Shaping a nanobody against a DUF3168 domain-containing protein

The target, a DUF3168 domain-containing protein from Actinomycetes: MTALTPAVATAVDALREHFAGKPVEVTPDGAGGAFVIVNDIEVGPSYTPSTTWLGFQVSAAYPSADVYPHYTGKLTRTDGQPHGPAIQQVDWQNRPAMQLSRRSNGWRAGIDNAALKAEKVITWLVTQ

The starting binder, a nanobody of 120 residues: QVQLVETGGGLVQAGGSLRLSCAASGNIGDIALEGWFRQAPGKQRELVAAITIRGRTLYADSVKGRFTISRDNTKGSVYLQMNSLKPEDTAVYYCAALAALSPFEDHIYWGRGTQVTVSS

The site is mostly helical. The binder's first two recognition loops, CDR1 and CDR2, lie against the target helix running from A115 to T127, and CDR2 also reaches target H18. CDR3 meets target K120 and a loop carrying R102 and N105, while the framework touches target I111 and E17.

Residues are numbered sequentially along each chain, not by an antibody scheme. Every mutation is in the binder, and each variant is built on and compared with the baseline, the best design so far. All structures and binding effects are model predictions, and experiments might show otherwise.

1. The first variant combines R to S at position 56, L to Y at position 58 and E to D at position 105. R56 rests on target F19 and forms a salt bridge with E119, L58 covers target H18, A115, L116 and E119, and E105 grazes target N105. Predicted affinity is lower than the baseline's. No reliable pose emerges, so a lost salt bridge and crowding by tyrosine are only possible explanations. The starting design is kept.

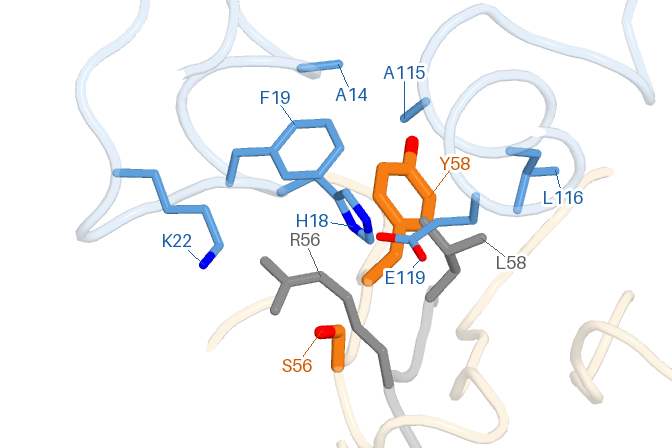
L to Y at position 58 and R to S at position 56, with old side chains gray, new ones orange and target residues, including H18, F19, L116 and E119, blue. Each close-up shows one of several predicted models, with close polar atoms joined by dashes; the description keeps to bonds found in a majority of the models.

2. The mutations are T to I at position 52, L to Y at position 98 and P to K at position 103. T52 touches target E119, L98 lies against target L116 and K120, and P103 brushes target R102. The binder's predicted hold tightens, and this variant becomes the baseline. I52 and Y98 keep the same partners, while K103 meets target P85 and makes a backbone hydrogen bond to R102. Removing proline may let CDR3 settle better, although no mutation is tested alone.

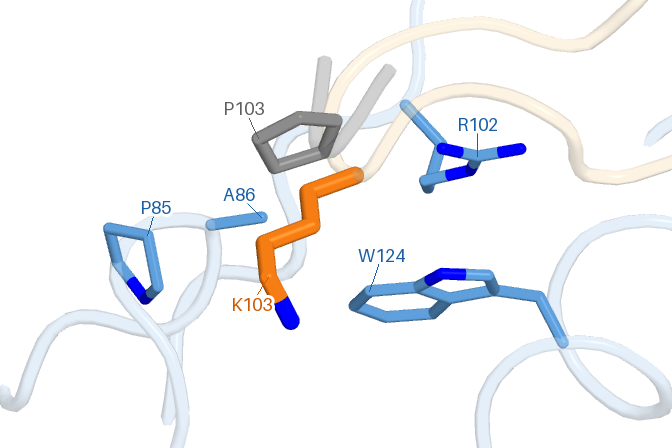
P to K at position 103, with target P85, A86, R102 and W124.

3. This variant makes I to T at position 52, R to F at position 54 and D to Y at position 106. I52 contacts target E119, R54 hardly reaches target E42 and V126, and D106 has a salt bridge to target K120 and a hydrogen bond to N105. The prediction is better binding, and all three mutations are carried forward. T52 still meets target E119, and F54 spreads over target T123, V126 and T127. Y106 lies against target R102 and K120 and hydrogen-bonds to the target backbone at R103, N105, K120 and V121. Together these gains probably outweigh the lost salt bridge.

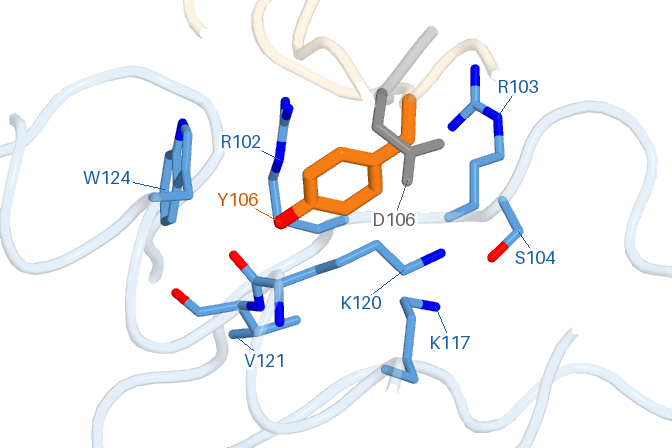
D to Y at position 106, with target R102, R103, K120, V121 and W124.

4. The single mutation T to R at position 57 replaces a residue in faint contact with target H18. It lowers predicted affinity and is dropped. Arginine makes the same faint contact, so the interface offers no clear explanation.

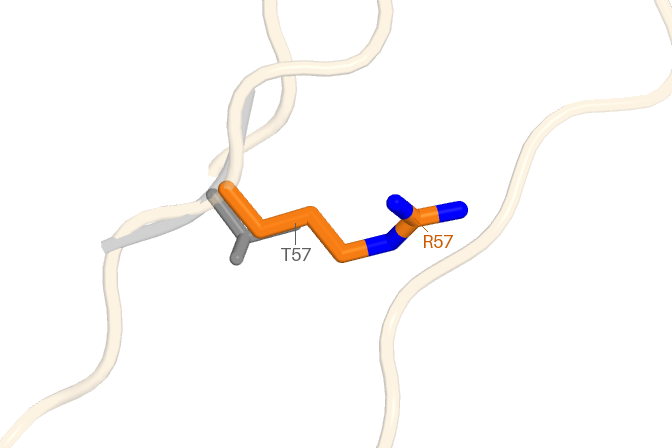
T to R at position 57, with no target residue near enough to draw.

5. Next come R to P at position 56, Y to F at position 98 and Y to M at position 106. R56 pairs with target E119, Y98 now hydrogen-bonds to target D112, and Y106 links the target's loop and helix. The modelled complex is likely far looser than with the baseline, which stays. The pose is uncertain, but the mutations remove a charge and both hydroxyl groups, and proline may also distort CDR2.

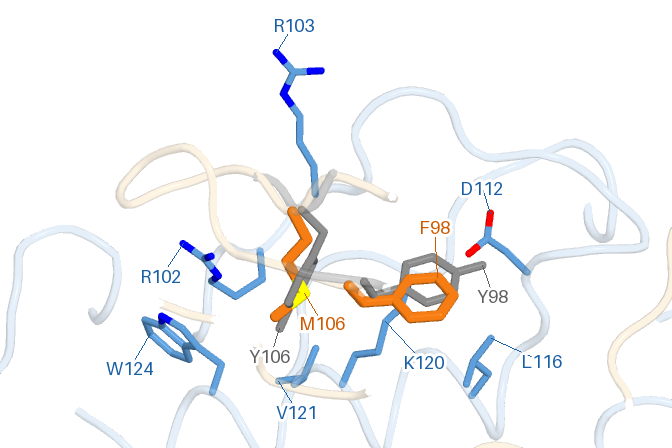
Y to M at position 106 and Y to F at position 98, with target R102, D112, L116 and K120.

6. This variant carries R to Q at position 56, Y to Q at position 106 and I to S at position 108. R56 contacts target F19 and E119, Y106 rests on target R102 and K120, and I108 skims target I111. Predicted affinity is far lower, and the variant is set aside. The binder cannot be placed with confidence. Glutamine can form hydrogen bonds, but plausibly substitutes for neither arginine's charge nor tyrosine's broad ring.

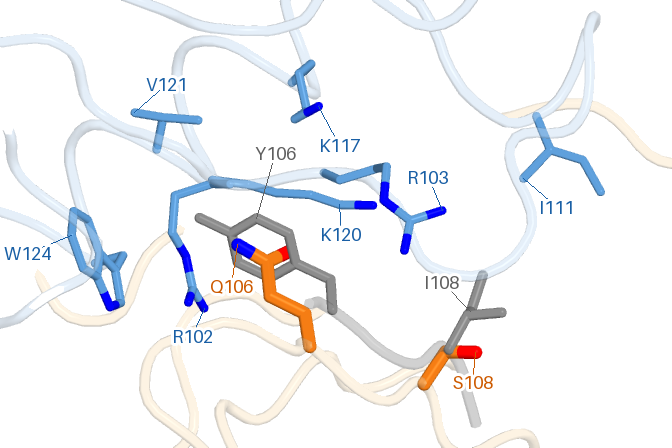
Y to Q at position 106 and I to S at position 108, with target R102, I111, K120 and W124.

7. The mutation I to S at position 53 changes a side chain seated on target T123. The predicted hold loosens greatly, so I53 stays. Serine only grazes target T123 and T127, and new contacts elsewhere do not compensate. The small polar group probably leaves bare a surface that isoleucine buries.

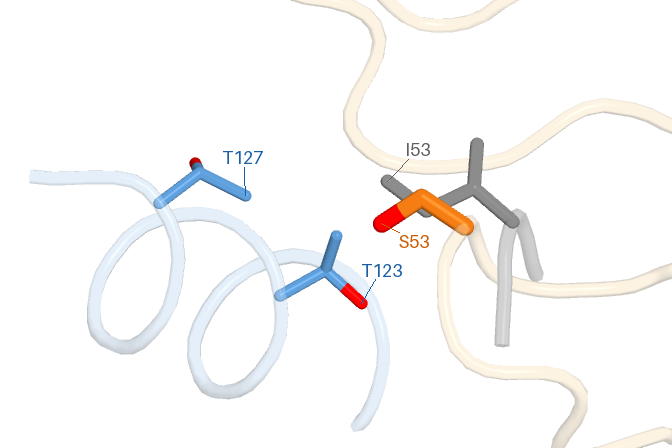
I to S at position 53, with target T123 and T127.

8. The mutation H to I at position 107 alters a residue that just reaches target N105. The prediction is no real difference, and the baseline stands. Isoleucine finds no lasting partner, although binder E105 gains a hydrogen bond to target N105. Position 107 seems to contribute little through packing.

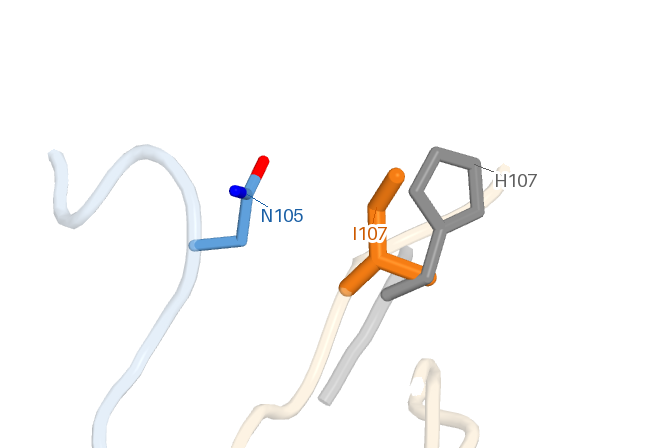
H to I at position 107, with target N105.

9. The mutations are I to H at position 31, T to E at position 52 and Y to H at position 106. I31 brushes target T123, T52 touches target E119, and Y106 lies against target R102 and K120. The combination sharply lowers predicted affinity and is discarded. There is no dependable pose to inspect. Glutamate may be repelled by target E119, and histidine may be too short to replace tyrosine.

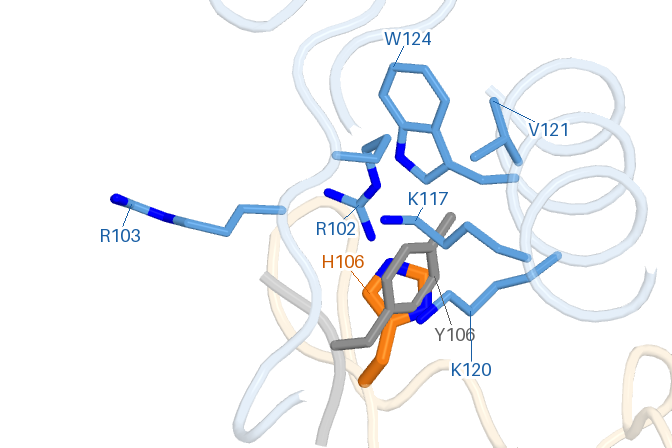
Y to H at position 106, with target R102, R103, K120 and W124.

10. This variant joins I to L at position 53, L to I at position 58 and F to Y at position 104. I53 meets target T123, and L58 covers target H18, A115 and L116. F104 rests on target P85 and A86 and shares a backbone hydrogen bond with R103. The modelled complex is likely much looser, so the baseline is unchanged. L53 keeps its partner, I58 trades target A115 for E119, Y104 loses the backbone bond, and binder F54 slips off target T123. Small changes of shape seem to add up.

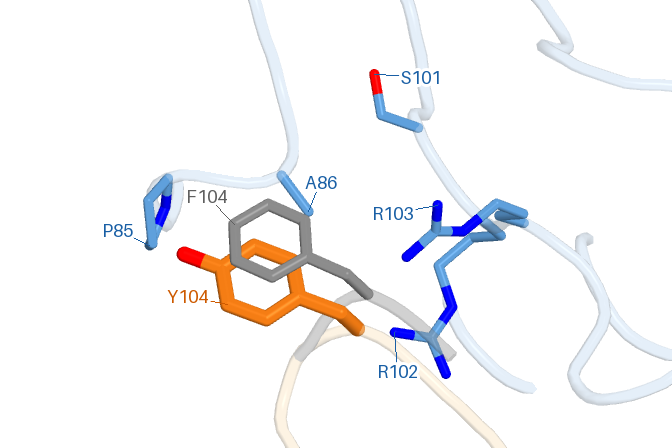
F to Y at position 104, with target P85, A86, R102 and R103.

11. Here I to L at position 53 is made alone, at the contact with target T123. Predicted affinity is lower, and isoleucine is retained. Leucine still touches that threonine, so the difference may lie in how its branching fits. The milder loss suggests that one or both of the other mutations also hurt variant 10.

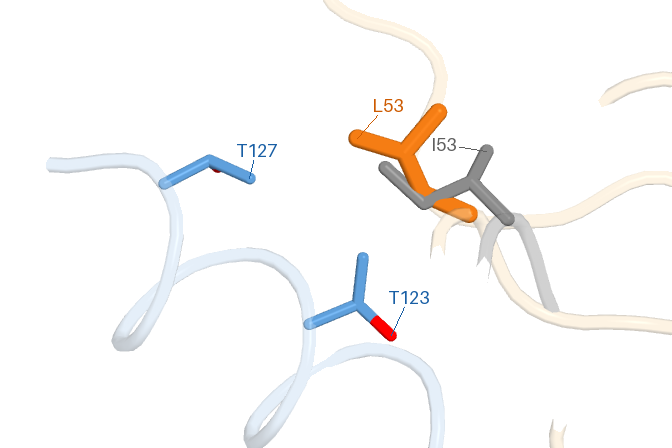
I to L at position 53, with target T123 and T127.

12. The mutation F to N at position 54 replaces the ring lying across target T123, V126 and T127. The predicted hold loosens, and F54 stays. Asparagine keeps only a glancing contact with target V126. This isolates a contribution from phenylalanine, probably the burial of the methyl groups on this face of the helix.

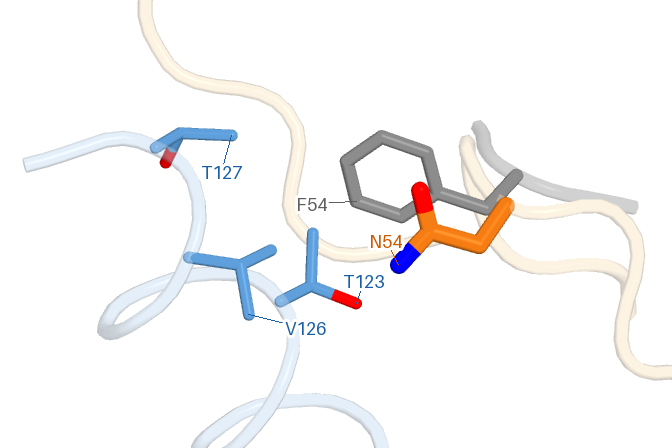
F to N at position 54, with target T123, V126 and T127.

13. The next variant has I to L at position 31, F to R at position 54 and F to S at position 104. I31 grazes target T123, F54 covers the end of the same helix, and F104 sits on target P85 and A86. The prediction is far worse binding, and none of the mutations is kept. No trustworthy pose results. Losing both aromatic rings is a plausible cause, though their shares cannot be separated.

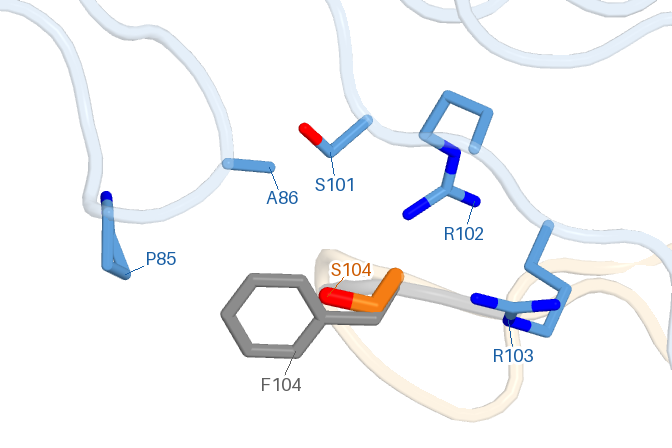
F to S at position 104, with target P85, A86, R102 and R103.

14. The mutation L to G at position 58 acts where the binder meets target H18, A115 and L116. It greatly lowers predicted affinity, so leucine remains. The binder's placement becomes uncertain. Glycine has no side chain, and probably leaves a gap while making the backbone more flexible.

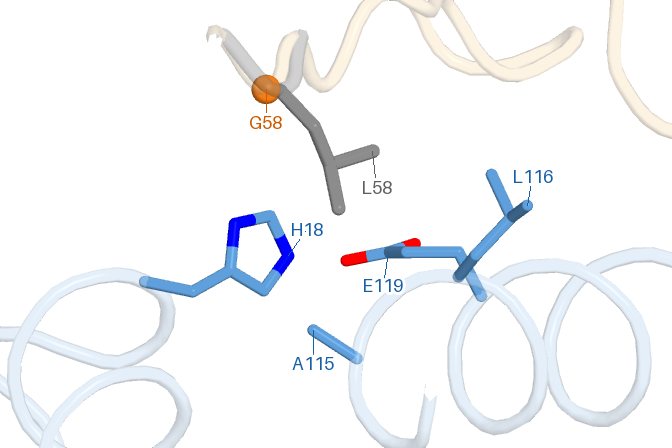
L to G at position 58, overlaid on the baseline's pose, with target H18, A115, L116 and E119.

15. The mutation H to D at position 107 changes the residue that lightly touches target N105. The modelled complex is likely far tighter, and this variant becomes the baseline. Contacts do not explain the gain: aspartate touches just as lightly, and binder E105 and Y106 lose interactions with target R102. A negative charge may suit the nearby arginine-rich target loop at longer range, which would fit the lack of effect from uncharged isoleucine.

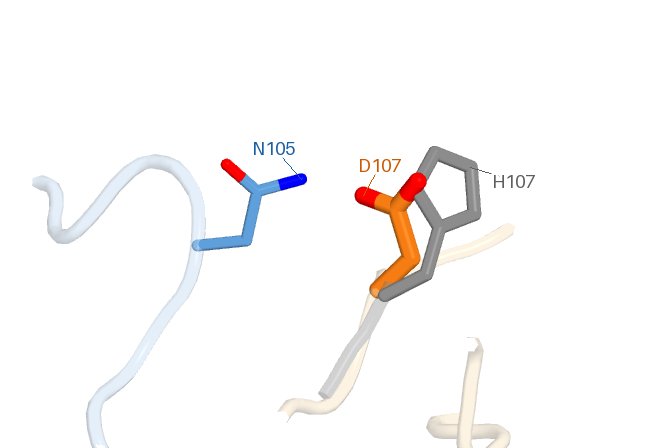
H to D at position 107, with target N105.

16. The mutation L to V at position 58 again changes the residue against target H18, A115 and L116. Predicted affinity is far lower than the baseline's, and L58 is kept. Valine holds on to target H18 and L116 but misses A115. Together with the glycine result, this suggests that leucine's reach matters as well as its hydrophobicity.

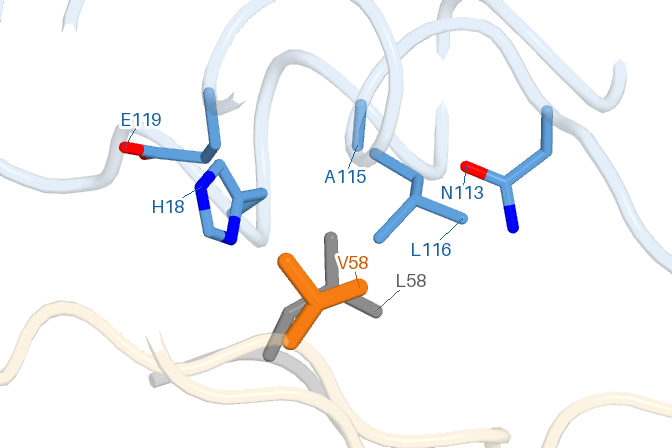
L to V at position 58, with target H18, A115, L116 and E119.

17. This variant combines L to F at position 33, L to I at position 101 and F to Y at position 104. L33 lies against target L116 and K120, L101 has no stable partner, and F104 now only brushes target R102. The predicted hold loosens greatly, and the baseline stands. F33 keeps the same partners, I101 gains none, and Y104 adds a backbone hydrogen bond to target R102. However, binder F54 loses target T123 and T127, and binder Y98 loses its bond to target D112. Extra bulk at position 33 may shift the binder, but this mutation is not tested alone.

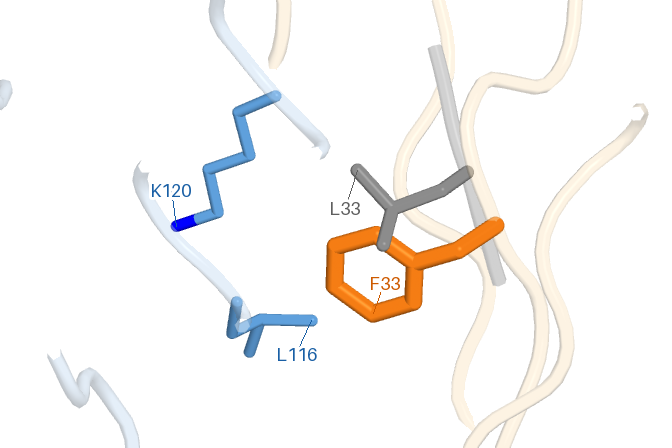
L to F at position 33, with target L116 and K120.

18. The mutations are T to I at position 52, I to V at position 53 and Y to I at position 98. T52 touches target E119, I53 meets target T123, and Y98 rests on target K120 while hydrogen-bonding to D112. The prediction is far worse binding, and the variant is dropped. Its pose is unresolved. Since I52 also appears in the improved variant 2, suspicion falls more on the shorter valine or the missing tyrosine.

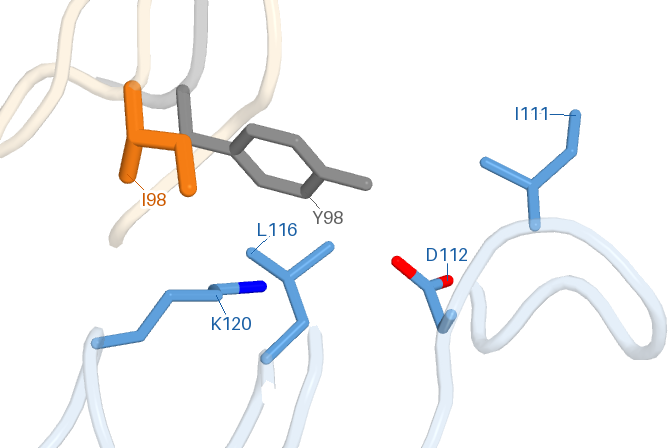
Y to I at position 98, with target I111, D112, L116 and K120.

The best design is variant 15, predicted to bind far better than the start. It carries R to F at position 54, L to Y at position 98, P to K at position 103, D to Y at position 106 and H to D at position 107.

Its sequence: QVQLVETGGGLVQAGGSLRLSCAASGNIGDIALEGWFRQAPGKQRELVAAITIFGRTLYADSVKGRFTISRDNTKGSVYLQMNSLKPEDTAVYYCAAYAALSKFEYDIYWGRGTQVTVSS

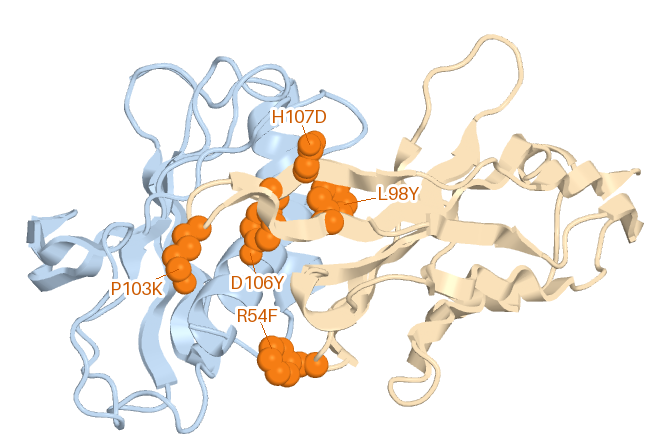
The whole final complex, with the target pale blue, the binder pale orange and side chains that differ from the start as orange spheres.

The predictions favor a binder that covers the target's helices with closely fitted nonpolar side chains. Single mutations support isoleucine at position 53 against target T123, phenylalanine at 54 across target T123, V126 and T127, and leucine at 58 against target H18, A115 and L116. Binder L33 on target L116 and K120, and binder F37 and W110 on target I111, extend this packing.

Around that core, the predictions favor aspartate at position 107, possibly for its charge. Evidence from combined mutations also points to arginine at 56 for the salt bridge with target E119, tyrosine at 98 for the hydrogen bond to target D112, and tyrosine at 106, which finally lies against target K120 and W124.

They disfavor small or polar residues in place of the nonpolar ones in CDR2, arginine at position 57, and combinations that strip aromatic rings from CDR3. Even conservative exchanges at positions 53 and 58 cost predicted affinity, so this target appears to select for side-chain shape as well as hydrophobicity.